The target is a bacterial DUF4325 domain-containing protein, possibly a single domain of it.

Target sequence: MIIQLNKFGTTLTSRQDGKEACNAYSSTLGSVADNEEIKIDFDGVVTFTPSWADEFITPILKIYGNRVKLMSTNNPSVNATLKLLAKIG

Starting nanobody, numbered sequentially along the chain: QVQLVESGGGSVQAGGSLRLSCVASGDIDSFLLLGWFRQAPGKEREGVAALSWFLKSPYYADSVKGRFTVSLDNAKNTVYLQMNSLKPEDTALYYCAAEDSTSSEELDAGEYDYWGQGTQVTVSA

Structure prediction before any mutation:
């Protein structure tokens, strides 16, 4: 399964929007097979913040664990956010 | 300016163990991927083990699963490769690598921008 974050917009900044995006995707996540990988696709994202990421990515990690993968990106906003969340998590 | 320095290589008999260390000159937690690669004479460099710092997930080549363990000690700014049950085919120059961008191809050498100079591991029959 590939989750294209650009379907939620290019500026992913508010905690509330991240929570709503996670809730909206929950039924689709429920259909994922037991050993199927879940890949996060950052293509098209311009701004990505810890508040949005913590409401969307963190719950998925809690449920699916090591089945979650993060696809390659050169976007400095994404990589800085991931580094920050890695330090405080 | 990040430099990676490997140590802990040496010669052992088959069945033995070694622990490789890789010390970063900058903060090792400024990377999203940490990996170990190896190259034997006449062969291409291959991914051995990797650690995704954000996901806290290790990845291993099939040839080393169950024998090798990658780990991180953030307080010592060091990534380790514990190598158990060593075989002659594990003989290679072992490289530490790091990357400050996320990737789902954790064992692909092309995903890593920062490399150490390598430490030799020799396993005799």
């Amino acid at each position: 399964m590939i989750i294209q974050l650009n379907k939620f917009g290019t500026t992913l900044t508010s905690r509330q929007d991240g929570k709503e995006a996670c809730n909206a995707y929950s039924s689709t996540l429920g259909s994922v097979a037991d050993n199927e990988e879940i890949k996060i696709d950052f293509d098209g994202v311009v701004t990505f913040t810890p508040s949005w990421a913590d409401e969307f990515i963190t719950p998925i990690l809690k449920i699916y664990g090591n089945r979650v993968k993060l696809m390659s990106t050169n976007n400095p906003s994404v990589n800085a956010t991931l580094k920050l969340l890695a330090k405080i998590g | 300016q990040v430099q990676l320095v490997e140590s802990g290589g040496g010669s052992v008999q088959a069945g033995g163990s070694l622990r490789l260390s890789c010390v970063a000159s900058g903060d090792i937690d400024s990377f999203l991927l940490l990996g170990w690669f190896r190259q034997a004479p006449g062969k291409e460099r291959e991914g051995v083990a990797a650690l995704s710092w954000f996901l806290k997930s290790p990845y291993y080549a099939d040839s080393v699963k169950g024998r090798f363990t990658v780990s991180l000690d953030n307080a010592k700014n060091t990534v380790y490769l514990q190598m158990n049950s060593l075989k002659p085919e594990d003989t290679a120059l072992y490289y530490c690598a790091a990357e400050d961008s996320t990737s789902s191809e954790e064992l692909d050498a092309g995903e890593y921008d920062y490399w150490g100079q390598g430490t030799q591991v020799t396993v005799s029959a």

All structures and binding effects here are computer predictions, and none is measured.

The first candidate carries Ser101Leu and Glu106Asp in the binder's CDR3. Ser101 hydrogen-bonds to target Asn79, and Glu106 forms a salt bridge with target Lys69. The pair is strongly disfavored by the calculation, and no reliable pose emerges. Leucine cannot replace the hydroxyl's bond, and the shorter aspartate may fall short of the lysine.

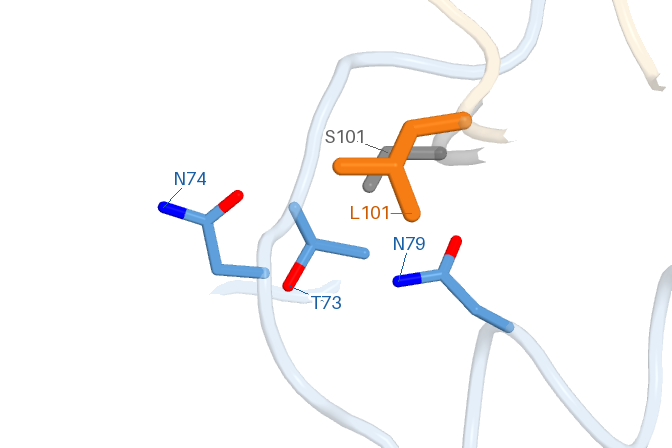
Ser101Leu near target Thr73, Asn74 and Asn79, with the old side chain gray, the new one orange and the target blue. Dashes in these pictures mark polar contacts in a single prediction; the discussion ignores those that don't recur across predictions.

Next, Leu33Ser in CDR1 is paired with Phe54Leu in CDR2. Leu33 has no lasting target contact, while Phe54 lies against target Ile57, Leu61, Leu70, Leu82, Leu85 and Ala86. The change is expected to hurt badly, leaving the binding mode uncertain. Leucine may underfill this hydrophobic patch, though losing Leu33 could also unsettle the nanobody itself.

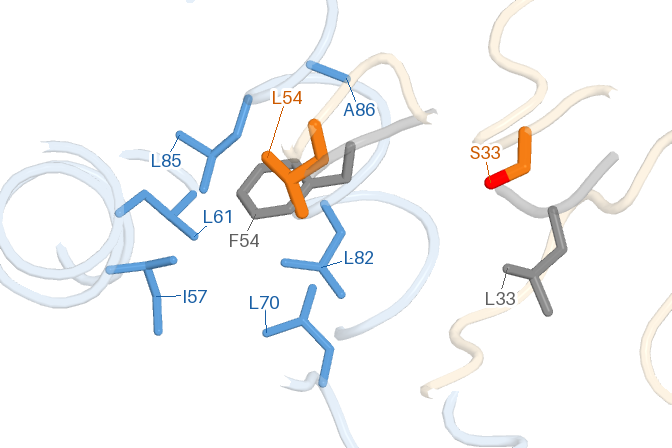
Phe54Leu and Leu33Ser, with target Ile57, Leu61, Leu70, Leu82, Leu85 and Ala86.

Leu55Ala and Ser103Ala trim a CDR2 leucine that touches target Leu61, Val68 and Leu70 and a CDR3 serine that hydrogen-bonds to target Ser72. This candidate is computed to be very unfavorable and cannot be placed with confidence. Lost nonpolar surface, the missing hydroxyl or both may be responsible.

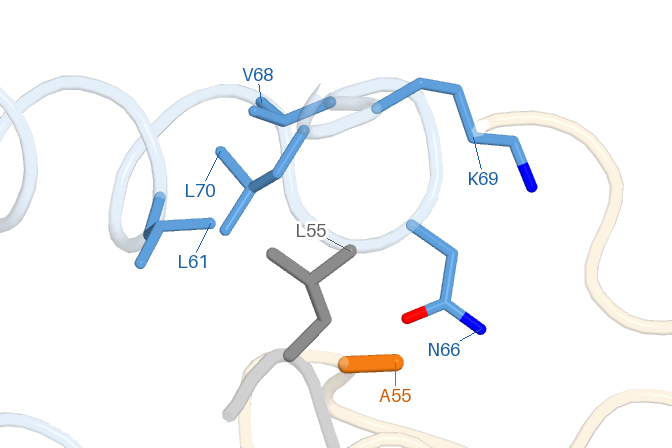
Leu55Ala beside target Leu61, Val68 and Leu70.

Pro58Thr changes a CDR2 residue with no steady target contact, and Ser101Gln replaces the serine bonded to target Asn79. The calculation favors the pair, which becomes the parent for further mutations. Thr58 stays off the target, while Gln101 rests against target Asn74 and Asn79. A longer polar side chain plausibly suits these amides, although Thr58 may contribute indirectly.

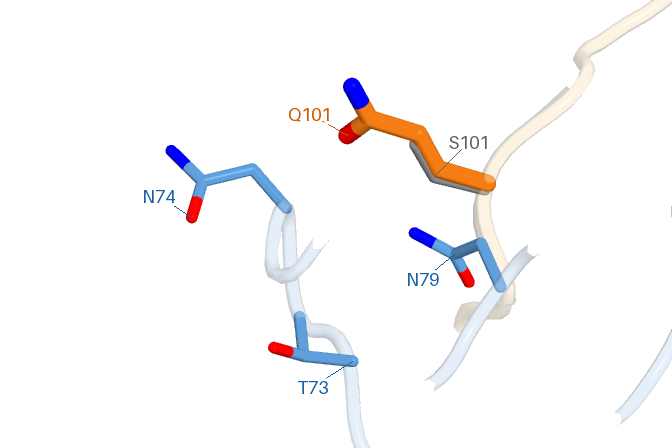
Ser101Gln with target Thr73, Asn74 and Asn79.

Leu55Met alters the contact with target Leu61, Val68 and Leu70, and Asp100Glu lengthens a CDR3 residue with a backbone hydrogen bond to target Lys83. Together they are expected to hurt. Met55 keeps the same neighbors, but Glu100 only grazes target Asn79 and Lys83. Binder Thr102 and Ser104 also lose packing with target Leu70 and Lys69, respectively, suggesting that CDR3 sits less snugly.

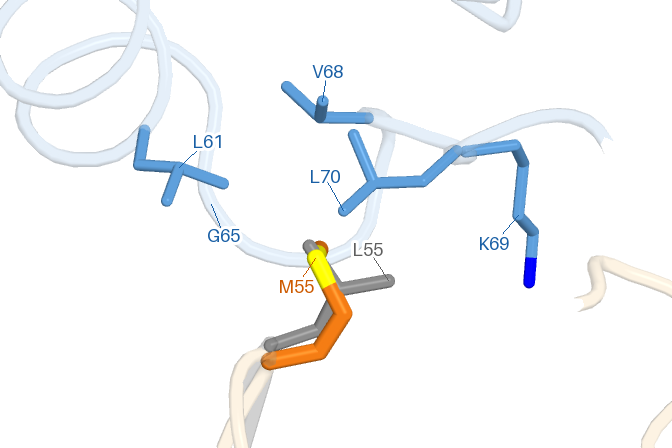
Leu55Met beside target Leu61, Val68 and Leu70.

In CDR2, Trp53Ile replaces a ring resting on target Ala86, and Phe54Glu replaces the ring in the hydrophobic patch. The result is computed to be highly unfavorable, with no dependable pose. Burying a carboxylate among leucines is costly, making Glu54 the likelier cause.

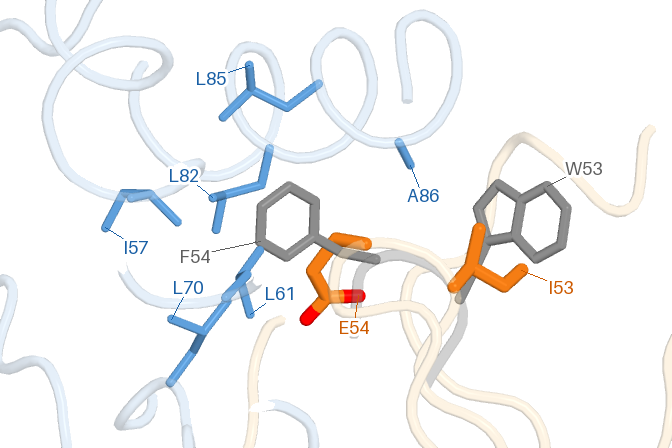
Phe54Glu and Trp53Ile, with target Ile57, Leu61, Leu70, Leu82, Leu85 and Ala86.

Asp29Glu extends a CDR1 residue lying against target Lys87. Its companion, Thr102Ser, removes a methyl from a residue that touches target Leu70 and Leu82 and has a backbone hydrogen bond to target Asn79. The calculation disfavors this candidate. Glu29 hardly reaches Lys87. Ser102 keeps the Asn79 bond and adds one to the backbone of target Met71, but leaves both leucines, so nonpolar contact may matter more here than another hydrogen bond.

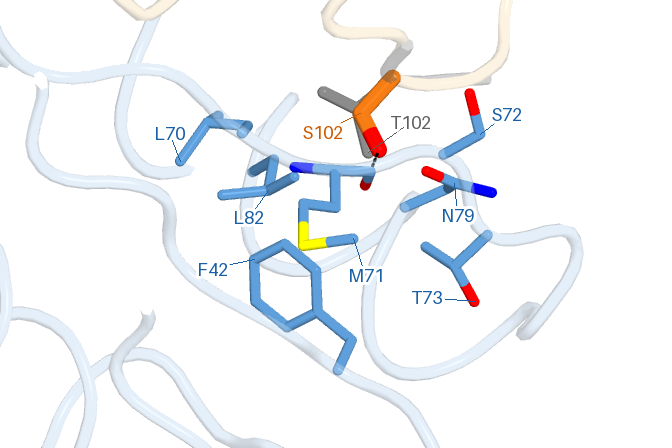
Thr102Ser among target Leu70, Met71, Asn79 and Leu82.

Trp53Tyr changes the ring over target Ala86. It comes with Ser104Pro, at a CDR3 residue that touches target Lys69 and pairs backbone to backbone with target Leu70. These mutations are expected to help, and both are kept. Tyr53 reaches target Ala86 and Lys87, while Pro104 contacts target Lys69 and Met71 and makes a backbone hydrogen bond to Lys69. The Leu70 pairing disappears, as does the bond from binder Thr102 to target Asn79. A stiffer loop and the added packing may outweigh those losses.

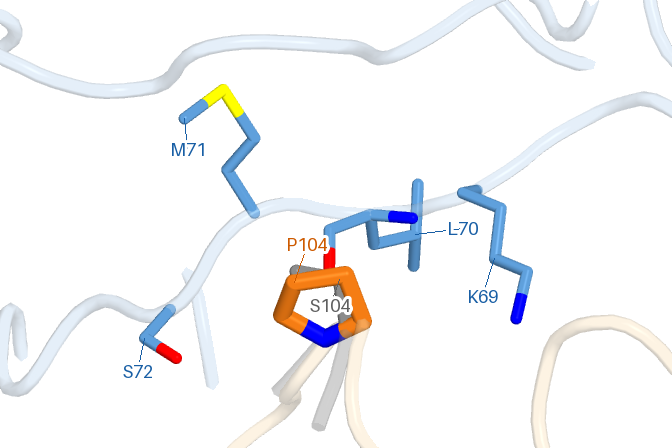
Ser104Pro along target Lys69, Leu70, Met71 and Ser72.

Ser57Pro in CDR2 and Asp100Asn affect peripheral contacts: in this parent, Ser57 brushes target Asn66, and Asp100 brushes target Asn79 and Lys83. The pair is strongly disfavored by the calculation and yields no trustworthy pose. Such light contacts do not explain it. Proline may distort CDR2, or the charge near Lys83 may matter.

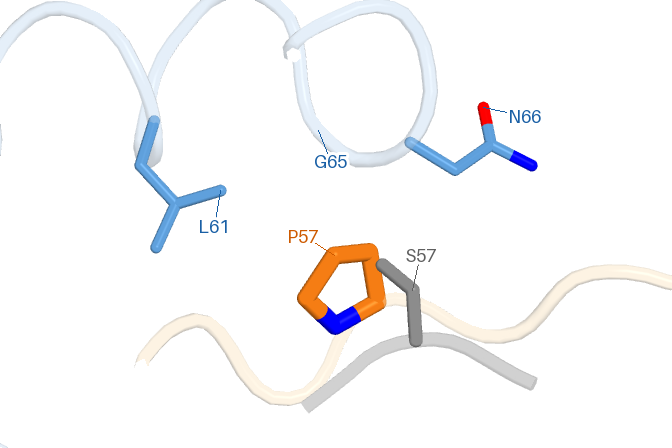
Ser57Pro near target Leu61, Gly65 and Asn66.

Phe54Leu returns, now with Leu55Asn. Phe54 covers the hydrophobic patch, and Leu55 touches target Val68 and Leu70. The combination is expected to hurt greatly. Leu54 loses target Ile57, and Asn55 touches only target Leu61. Binder Ser57 and Tyr59 gain contact with target Asn66, while binder Asp29, Leu32 and Lys56 lose interactions with target Lys87, Asn79 and Ala86, respectively. With a smaller, more polar CDR2 tip, the nanobody appears to shift away from that helix.

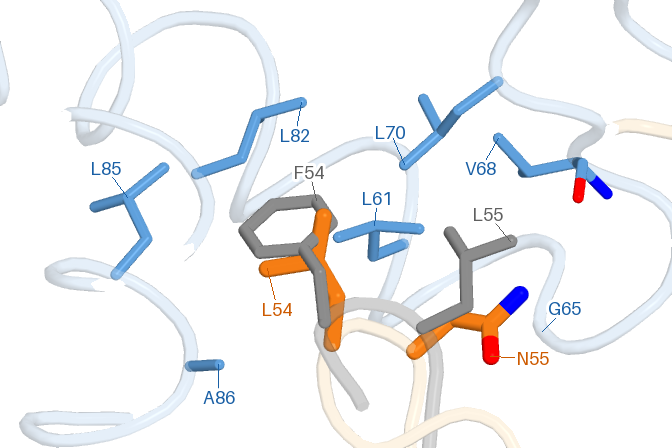
Phe54Leu and Leu55Asn, with target Leu61, Val68, Leu70, Leu82, Leu85 and Ala86.

Ser30Asp changes a CDR1 residue with a backbone hydrogen bond to target Lys83, and Thr102Pro changes the residue against target Leu70 and Leu82. This candidate is computed to be favorable and becomes the parent. Asp30 forms a salt bridge with target Lys87. Pro102 keeps both leucines and adds target Thr73, though binder Leu32 loses target Asn79. Charge pairing and a rigid nonpolar ring could each account for the gain.

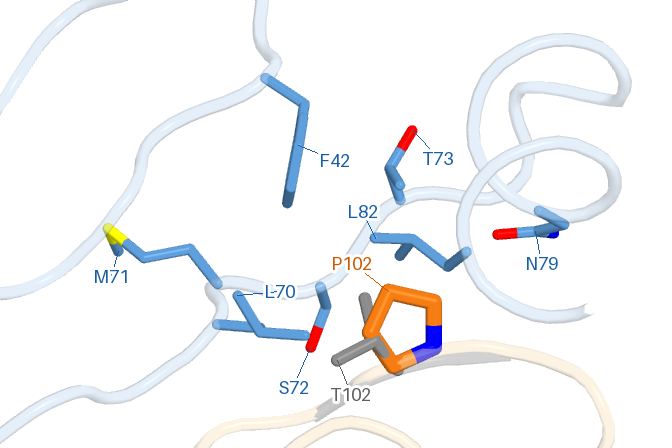
Thr102Pro among target Leu70, Thr73, Asn79 and Leu82.

Leu55Tyr and Lys56Tyr put adjacent rings into CDR2, where Leu55 contacts target Val68 and Leu70 and Lys56 hydrogen-bonds to the backbone of target Ala86. The calculation strongly disfavors them, and the pose becomes unreliable. The rings may crowd the site, and the lysine's bonding amine is gone.

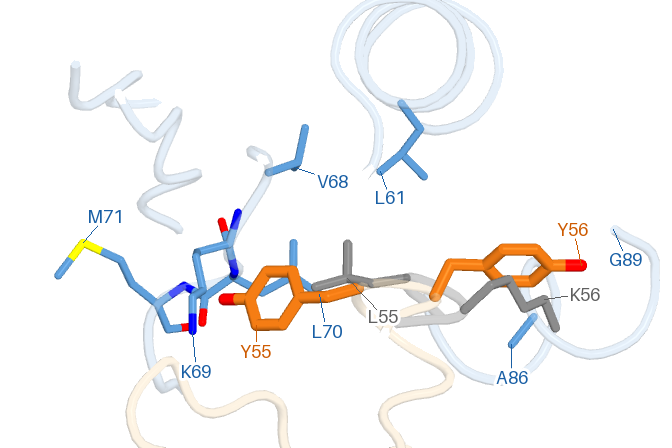
Leu55Tyr and Lys56Tyr laid onto the parent's pose, with target Val68, Leu70 and Ala86.

Asp29Ser and Tyr53Leu shrink residues that lean on target Lys87 and Ala86, respectively. They are expected to help and are carried forward. Ser29 still touches Lys87, while Leu53 only skims Ala86. No new contact explains the gain, but it suggests that neither a charge at 29 nor a ring at 53 is required.

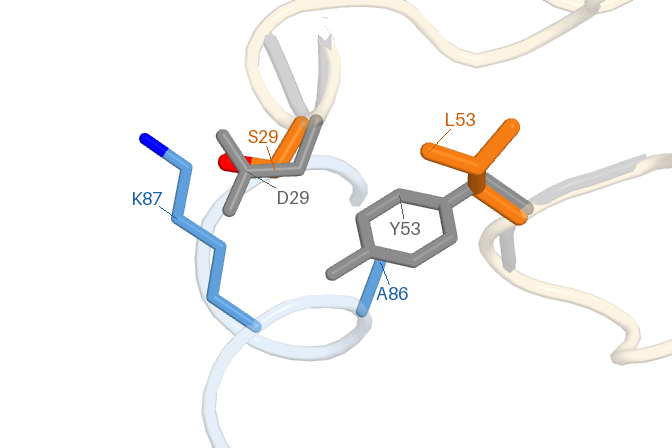
Tyr53Leu and Asp29Ser beside target Ala86 and Lys87.

Leu32Phe enlarges a CDR1 residue touching target Leu82 and Lys83, and Asp100Thr neutralizes one that brushes target Asn79 and Lys83. The pair is computed to be very unfavorable. Phe32 retains only Leu82, and Thr100 stays marginal. Binder Asp30 gains a backbone hydrogen bond to Lys83, but binder Ser29 loses target Lys87 and binder Pro102 loses Leu82. The ring may push neighboring loops off the helix, though the lost charge could also count.

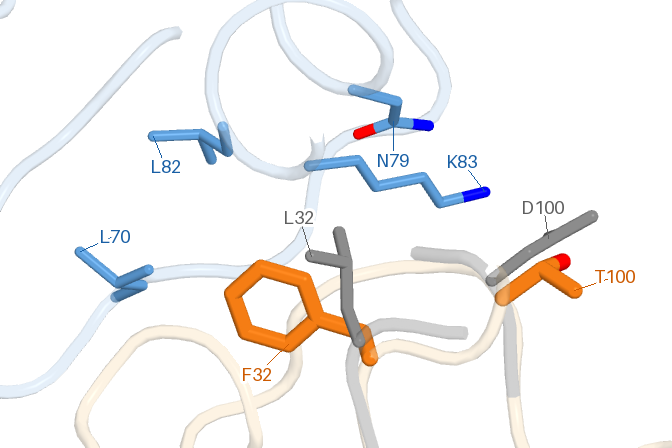
Leu32Phe and Asp100Thr near target Leu70, Asn79, Leu82 and Lys83.

Ser29Val and Leu32Ala alter the CDR1 contacts with target Lys87 and with target Leu82 and Lys83, respectively. This candidate is heavily disfavored by the calculation. Val29 just grazes Lys83, and Ala32 has no stable contact. Binder Leu55 gains target Leu61 and Lys69, while binder Phe54 gains Lys83 but loses target Ile57, Leu61 and Leu85. Leu32 may therefore help hold Phe54 in place.

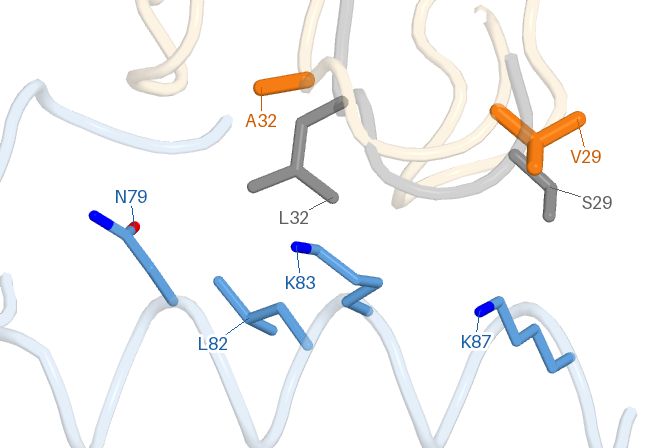
Leu32Ala and Ser29Val, with target Leu82, Lys83 and Lys87.

Asp108Asn and Gly110Lys change CDR3 residues that make no regular target contact. The pair is computed to be about neutral, and the parent stays. Neither new residue engages the target, which probably explains why the added positive charge matters little.

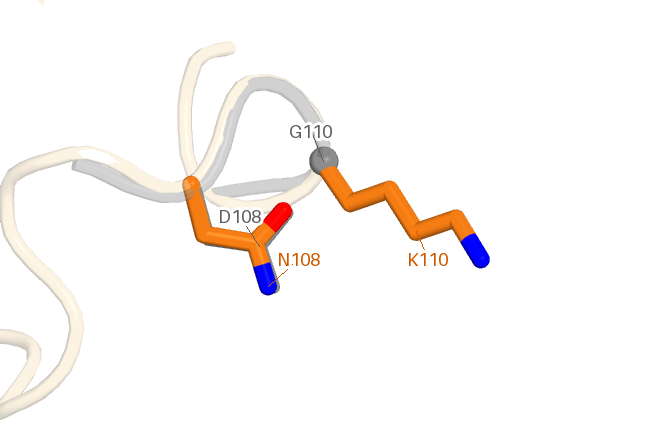
Asp108Asn and Gly110Lys, with no target residue close enough to be drawn.

Asp30Tyr replaces the salt-bridge partner of target Lys87, while Leu55Tyr again enlarges the residue against target Val68 and Leu70. A large penalty comes with this pair, which is expected to hurt. Tyr30 only brushes target Lys83. Tyr55 contacts target Leu61, Val68, Lys69 and Leu70 and hydrogen-bonds to the Leu70 backbone, and CDR3 gains contacts with target Asn79 and Ser72. However, binder Ser29, Leu32 and Phe54 lose target Lys87, Leu82 and Ile57, respectively. Gains along the strand seem unable to repay the lost salt bridge and helix contacts.

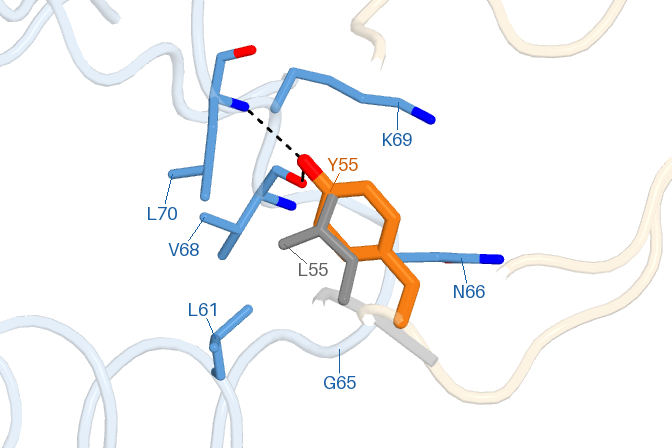
Leu55Tyr beside target Leu61, Val68, Lys69 and Leu70.

The best design is the parent formed by Asp29Ser and Tyr53Leu. Relative to the start, it carries Asp29Ser, Ser30Asp, Trp53Leu, Pro58Thr, Ser101Gln, Thr102Pro and Ser104Pro. It is strongly favored by the calculation and has a confidently predicted interface.

Final sequence: QVQLVESGGGSVQAGGSLRLSCVASGDISDFLLLGWFRQAPGKEREGVAALSLFLKSTYYADSVKGRFTVSLDNAKNTVYLQMNSLKPEDTALYYCAAEDQPSPEELDAGEYDYWGQGTQVTVSA

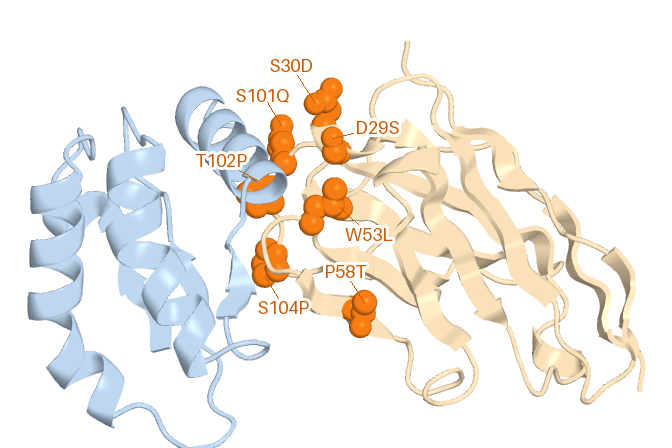
The final complex, with the target pale blue, the binder pale orange and side chains that differ from the start as orange spheres.

Because mutations come in pairs, the preferences at single positions remain inferences. The predictions favor a hydrophobic center: binder Phe54 in the patch formed by target Ile57, Leu61, Leu70, Leu82, Leu85 and Ala86, flanked by medium-sized leucines at binder positions 32 and 55. At the rim, they favor a small Ser29 and an acidic Asp30 facing target Lys87, with binder Lys56 bonding to the backbone of target Ala86. In CDR3, they favor polar Gln101 beside target Asn74, rigid nonpolar prolines at 102 and 104 along the target's Lys69 to Thr73 stretch, and Glu106 paired with target Lys69.

Binder positions 53, 58, 108 and 110 appear more tolerant. The calculations argue against shrinking or charging Phe54, making Leu32 or Leu55 smaller or aromatic, and trading nonpolar contact for extra hydrogen bonds. Asp100 also seems best retained, since every candidate that changes it is disfavored.